# Editing a nanobody against a RelE/ParE family toxin

An arginine on one of the target's helices met a pair of acidic side chains from the starting binder, a 125-residue nanobody. The target was a type II toxin-antitoxin system RelE/ParE family toxin from Pseudomonadota. All structures and outcomes here were computed, so experiments might tell a different story.

Target sequence: MRIVRTTLFERSLRKLGASAADLEKLEADIAANPDAGDVIQGLRGARKARFSMAGRGKSGGGRAIYVLVVKKDVAYLLLAYSKKDQADLSPAQRKLLVEIVKELTDG

Starting binder: QVQLQESGGGLVQPGGSLRLSCAASGFDIEDKPVGWFRQAPGKEREFVAASITLINRTNYADSVKGRFTISTDNAKNTVYLQMNSLNSGDTAVYYCAAREKFSGAFRKSGDADYWGQGTQVTVSS

Predicted complex (target, then binder):
Amino acid sequence: MRIVRTTLFERSLRKLGASAADLEKLEADIAANPDAGDVIQGLRGARKARFSMAGRGKSGGGRAIYVLVVKKDVAYLLLAYSKKDQADLSPAQRKLLVEIVKELTDG
Amino acid sequence: QVQLQESGGGLVQPGGSLRLSCAASGFDIEDKPVGWFRQAPGKEREFVAASITLINRTNYADSVKGRFTISTDNAKNTVYLQMNSLNSGDTAVYYCAAREKFSGAFRKSGDADYWGQGTQVTVSS
């Protein structure tokens, strides 16, 4: 499974201060088991994966939103956030992600 | 206020190259789809290329695939169109255009909410 980062994901990750090693582990975990992330209701099959960030406690871990495009053998990384900053996706983030997933999966 | 300003048009010989620039203000080019359309005399404005930077997607009209490349410089808030292997069918006024809201598809003139003034590209021997 090939991993592709969207610009939105990279922008969200820069705000979190995650290390390159944190990101490499997240990508390896998704590539090894793409179906392991929880399916998010209402986001057209997008999934949520946990990841750890250096220098954060266990409760301060990160979340990554991604979607699988099976016909291309690709997982698109869409957004990252810290549980410290938000418990769940905001309504605005959900609306944007729906449109992004539509574009990535309808092609 | 959203503004788009094109530059880089001119006269070029067949087989030549030009690079068009679209300087954007009033928004970040990462946040809105930005693209290029062109209009030859007596013809409708047609899609050339678009960058949906938020998701790293670029789209091209079939007539320009392999010859034209759209790119961005986020620090300068500028979108570029590199045009190679130009032929007489590429002669047109080229317009930069942007869409207010993300929707993914940006391939018709009706999809655009903002337009630049246009820059003339003329390919003649």

Numbering runs sequentially along each chain, without an antibody scheme. The binder's CDR1 faced target Arg11, its CDR2 lay along target Arg5 to Leu8, and both CDR2 and CDR3 reached the target helix spanning Lys95 to Leu104. Each round edited the baseline, the best design so far.

Round 1. N56Y+S103Y changed the binder's Asn56 in CDR2, which hydrogen-bonded to target Thr7 and the backbone of target Arg5, and its Ser103 in CDR3, which grazed target Glu99. The variant was predicted to be a weaker binder than the baseline. It had no reliable pose. Tyrosine may have been too bulky to replace a small hydrogen-bonding residue, though either edit could have been responsible.

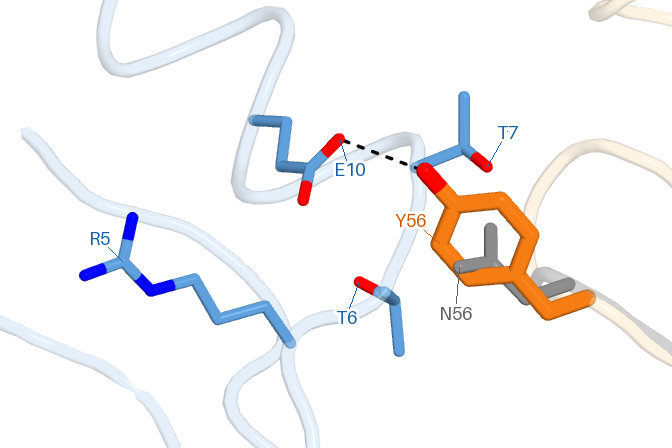
N56Y near target Arg5, Thr6, Thr7 and Glu10, with the old side chain gray, the new one orange and target residues blue. Dashes in these pictures mark polar contacts in a single prediction; some don't hold up in repeat predictions, and the text doesn't count them.

Round 2. L54Y replaced the binder's Leu54 in CDR2, which rested against target Leu8 and made backbone-to-backbone hydrogen bonds with target Thr7 and Leu8. The modeled complex suggested that the edit greatly loosened binding relative to the baseline. No dependable pose emerged. A rigid ring probably fitted poorly where the backbones came so close.

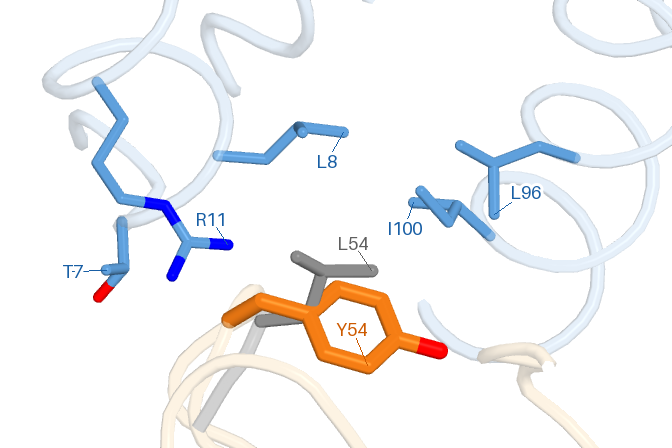
L54Y among target Thr7, Leu8, Arg11, Leu96 and Ile100.

Round 3. L54K put a flexible, positive side chain in place of the same leucine, beside target Leu8. Carrying it, the binder was expected to bind far worse than the baseline. Its placement was uncertain. Burying a charge among nonpolar residues is costly, which may explain the loss.

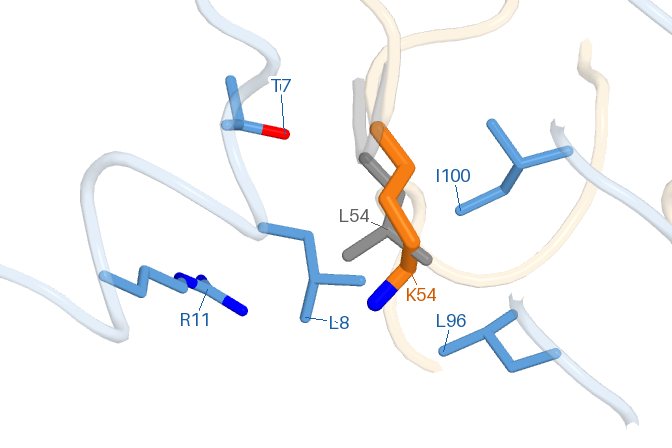
L54K with target Thr7, Leu8, Arg11, Leu96 and Ile100.

Round 4. L54W+I55N changed binder Leu54 together with its neighbor Ile55, which packed against target Thr6, Ile100, Glu103 and Leu104. This variant was a much weaker binder than the baseline in the prediction. It found no convincing pose. Tryptophan may have crowded the backbone pairing, and asparagine may have covered the largely nonpolar patch poorly.

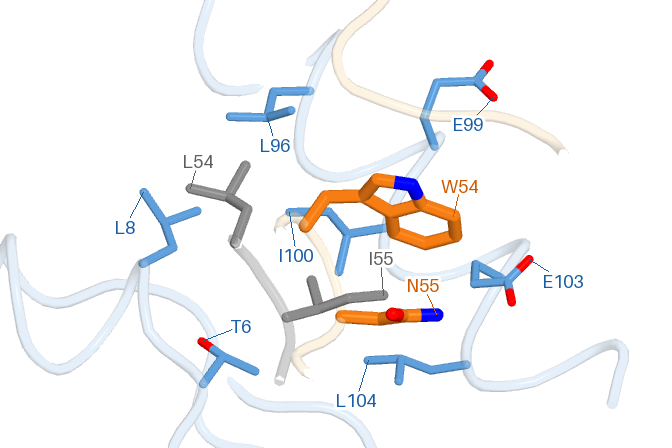
L54W+I55N laid onto the earlier design's pose, near target Leu8, Leu96, Ile100, Glu103 and Leu104.

Round 5. L54R exchanged the binder leucine touching target Leu8 for arginine. Modeling indicated a far looser hold than the baseline's. The binder could not be placed reliably. As with lysine, a positive charge probably suited neither the nonpolar surroundings nor nearby target Arg11.

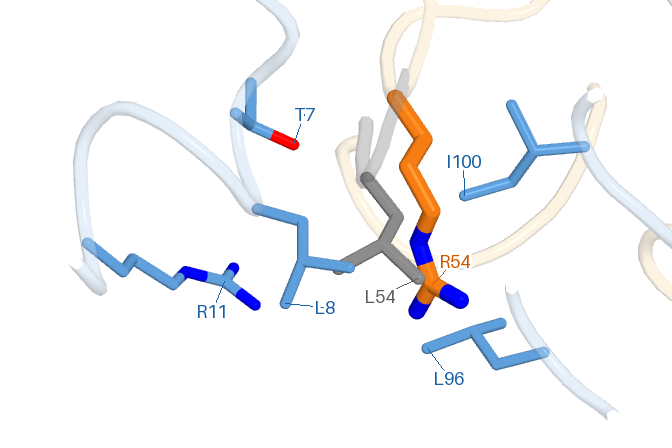
L54R beside target Thr7, Leu8, Arg11, Leu96 and Ile100.

Round 6. L54I+A105D swapped binder Leu54 for its isomer and made Ala105 acidic, where CDR3 brushed target Glu103. With both edits, the binder was predicted to bind much worse than the baseline. No trustworthy pose was found. Aspartate could have repelled target Glu103, or isoleucine's different branching could have fitted less well, and the pair left this unresolved.

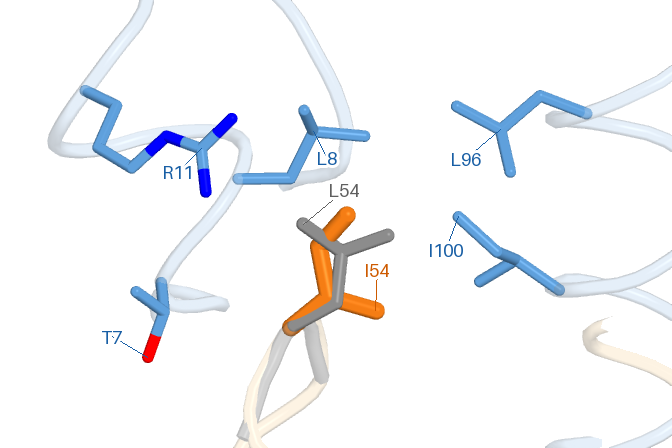
L54I near target Thr7, Leu8, Arg11, Leu96 and Ile100.

Round 7. D31W+L54F placed aromatic rings at binder Asp31, a CDR1 residue salt-bridged to target Arg11, and at binder Leu54, against target Leu8. The variant was computed to be a far weaker binder than the baseline. Its pose was unresolved. Losing the charge pair and enlarging position 54 were both plausible causes.

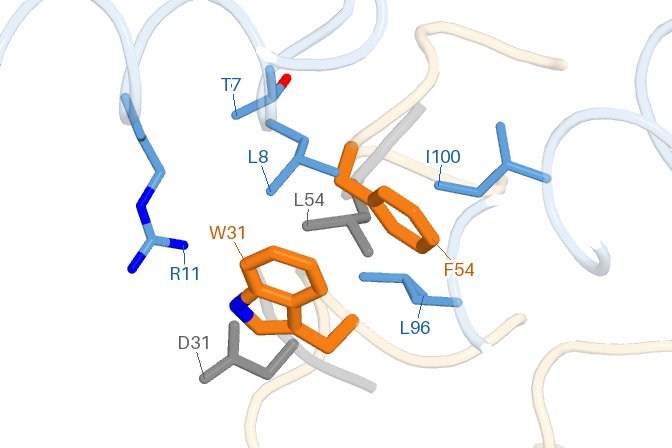
D31W+L54F with target Thr7, Leu8, Arg11, Leu96 and Ile100.

Round 8. G104F added a ring to the binder's CDR3, where Gly104 had only skimmed target Glu103. The modeled complex suggested tighter binding than the baseline's. The new Phe104 packed against target Leu96, Glu99, Ile100 and Glu103, while binder Phe102 gave up target Ile100 and gained Lys95. The ring probably covered helix surface that glycine had left open, including the carbon stems of the glutamates. This variant became the baseline, so later rounds started with Phe104.

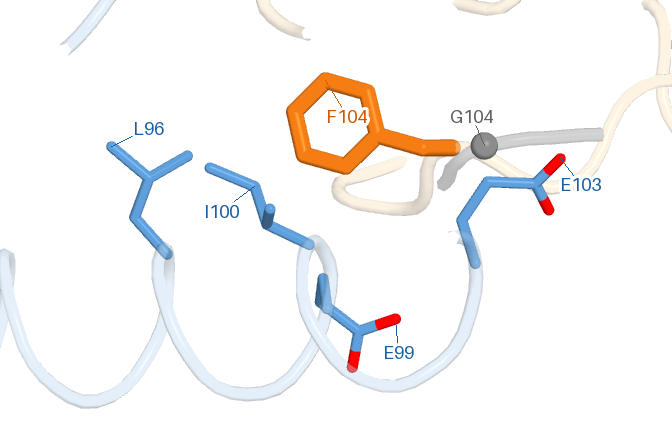
G104F against target Leu96, Glu99, Ile100 and Glu103.

Round 9. I55F+R57W changed two CDR2 residues. Binder Ile55 sat on the patch around target Ile100. Binder Arg57 packed against target Glu103 and Leu104 and held Glu103 by a salt bridge and a hydrogen bond to its backbone, though it lay near the like charge of target Lys72. Carrying both edits, the binder was expected to bind far worse than the baseline. It lacked a credible pose. Added bulk, the lost salt bridge or both may have been to blame.

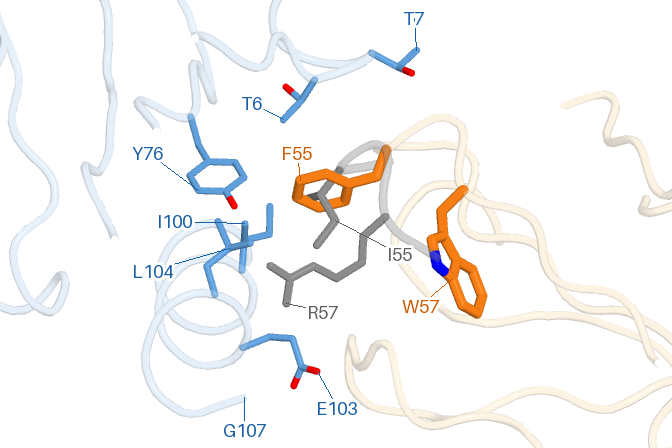
I55F+R57W near target Thr6, Tyr76, Ile100, Glu103 and Leu104.

Round 10. D31S+R107P replaced binder Asp31, salt-bridged to target Arg11, and binder Arg107 in CDR3, salt-bridged to target Glu103. The variant was predicted to be a much weaker binder than the baseline. Its position on the target was uncertain. Neither new residue could form a charge pair, and proline may also have distorted the loop.

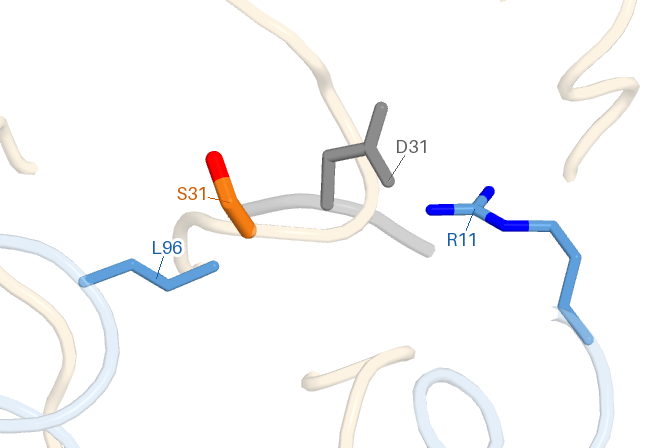
D31S beside target Arg11 and Leu96.

Round 11. D31K+I52V reversed the charge of binder Asp31, opposite target Arg11, and shortened binder Ile52, which leaned on target Glu103 from CDR2. The model suggested that the pair loosened binding relative to the baseline. The binder took a different pose, in which its Lys31 formed a salt bridge with target Glu99 and packed against Glu103, while its Val52 had no lasting contact. Repulsion from target Arg11 may have encouraged the move, although the lysine was not tested alone.

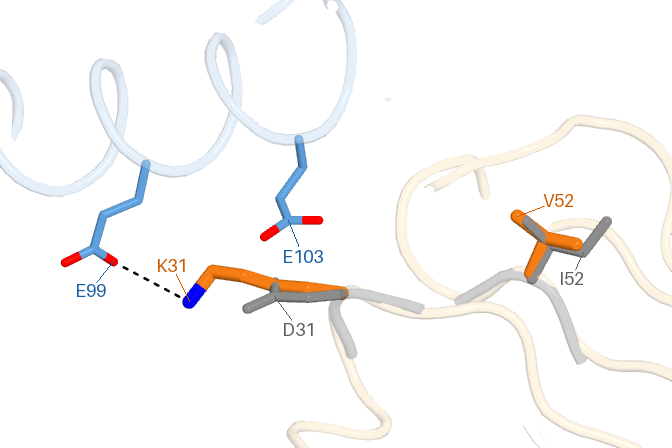
D31K+I52V near target Glu99 and Glu103, with the old binder laid onto the new pose.

Round 12. L54I+I55L swapped isomers at binder Leu54, against target Leu8, and binder Ile55, against target Thr6, Ile100, Glu103 and Leu104. With these edits, the binder was computed to bind worse than the baseline. Its Ile54 kept the backbone bonds and the Leu8 contact, and its Glu30 gained packing on target Arg11, but its Leu55 lost target Thr6 and Leu104. That poorer coverage was a plausible cause. Isoleucine could evidently hold the pose at position 54 here, which cast some suspicion on A105D in round 6.

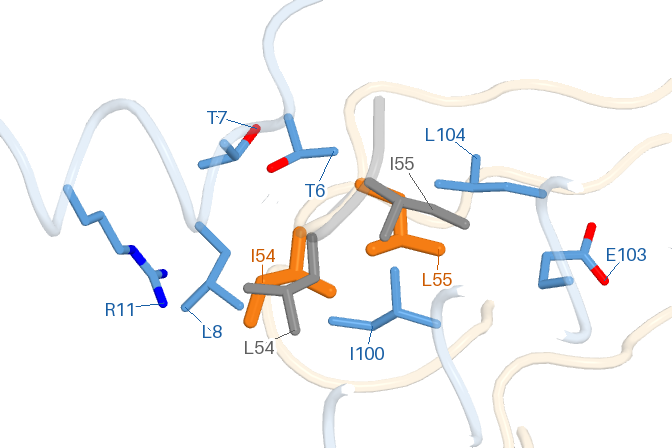
L54I+I55L among target Thr6, Thr7, Leu8, Ile100, Glu103 and Leu104.

Round 13. L54F+R107H replaced binder Leu54, beside target Leu8, and binder Arg107, paired with target Glu103. This variant was a far weaker binder than the baseline by prediction. No reliable pose appeared. The ring may have crowded position 54, while histidine, shorter and mostly neutral, was unlikely to preserve the salt bridge.

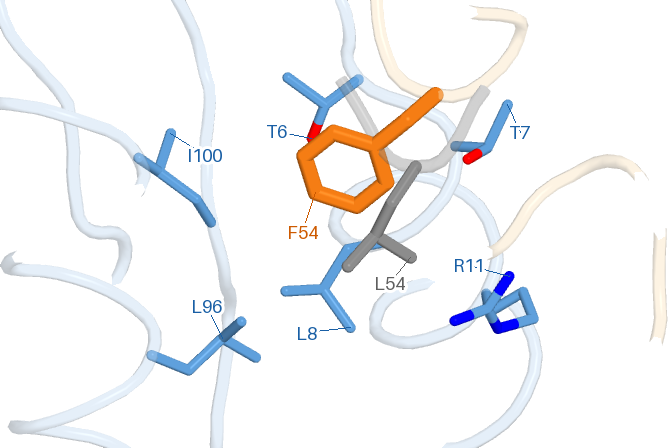
L54F near target Thr6, Thr7, Leu8, Arg11, Leu96 and Ile100.

Round 14. N56D turned the amide of binder Asn56 into an acid. In this baseline the asparagine only lightly touched target Arg5 and Thr7. The modeling pointed to much looser binding than the baseline's. The variant had no settled pose. Such faint contacts did not explain so large a loss, though aspartate's side chain cannot donate hydrogen bonds as asparagine's does.

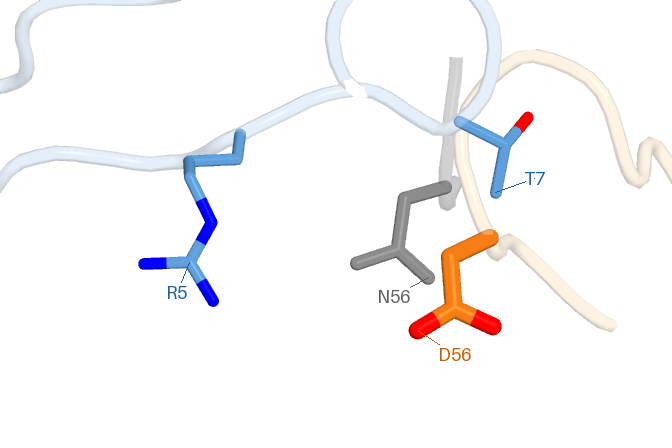
N56D beside target Arg5 and Thr7.

Round 15. F102P+F104M replaced two rings in the binder's CDR3. Phe102 had touched target Lys95, Leu96 and Glu99, and Phe104 had touched target Leu96, Glu99, Ile100 and Glu103. Carrying the pair, the binder was predicted to bind better than the baseline. Pro102 kept its predecessor's partners, and Met104 kept all but target Leu96, which binder Leu54 now reached. Proline may have stiffened the loop while flexible methionine settled against the helix, but neither edit was isolated. Both were carried into the new baseline.

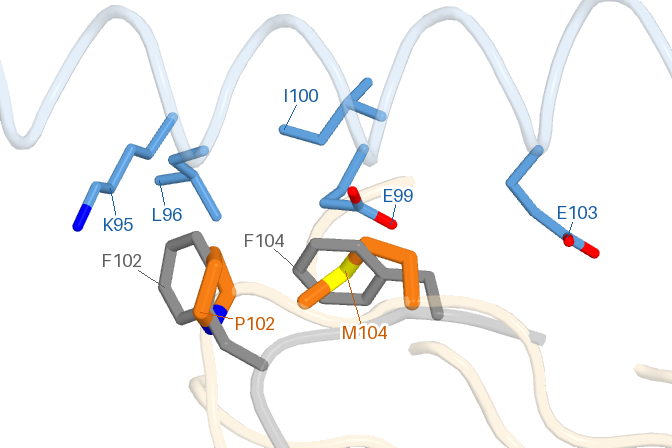
F102P+F104M along target Lys95, Leu96, Glu99, Ile100 and Glu103.

Round 16. M104F+S109V restored the ring at binder position 104, where methionine touched target Glu99, Ile100 and Glu103, and changed binder Ser109, a CDR3 residue with no stable target contact. The variant was expected to be a weaker binder than the baseline. Phe104 regained target Leu96 and binder Glu30 gained target Thr7, but binder Leu54 lost Leu96 and binder Pro102 lost both Lys95 and Leu96. The ring may have displaced its neighbors. Val109 also made no stable contact, though it could have affected the loop's shape.

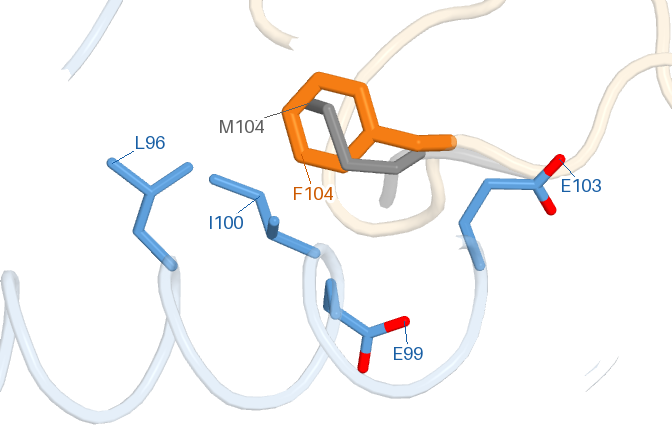
M104F against target Leu96, Glu99, Ile100 and Glu103.

The best design came from round 15 and differed from the start by F102P+G104M. It had a confidently modeled interface and was predicted to bind far better than the starting nanobody.

Final binder: QVQLQESGGGLVQPGGSLRLSCAASGFDIEDKPVGWFRQAPGKEREFVAASITLINRTNYADSVKGRFTISTDNAKNTVYLQMNSLNSGDTAVYYCAAREKPSMAFRKSGDADYWGQGTQVTVSS

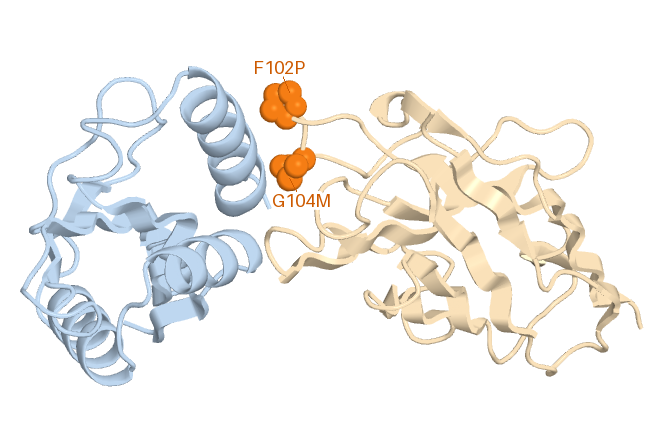
The whole final complex, with the target pale blue, the binder pale orange and the side chains changed from the start as orange spheres.

Against this target, the predictions favored keeping the binder's CDR2 intact: Thr53 and Leu54 making backbone hydrogen bonds at target Thr7 and Leu8, Ile55 covering the patch around target Ile100 and Leu104, and the neutral amide of Asn56 bonding to target Thr7. They also favored acidic binder residues at 30 and 31 for target Arg11, with binder Ile52, Arg57 and Arg107 around target Glu103. The room for improvement lay in CDR3, where nonpolar side chains at binder positions 102 and 104, best as proline with methionine, covered the target helix from Lys95 to Glu103. The predictions argued against rings or positive charges at binder position 54 and an acid at 56. They also disfavored removing the salt bridges, though that evidence came only from paired edits.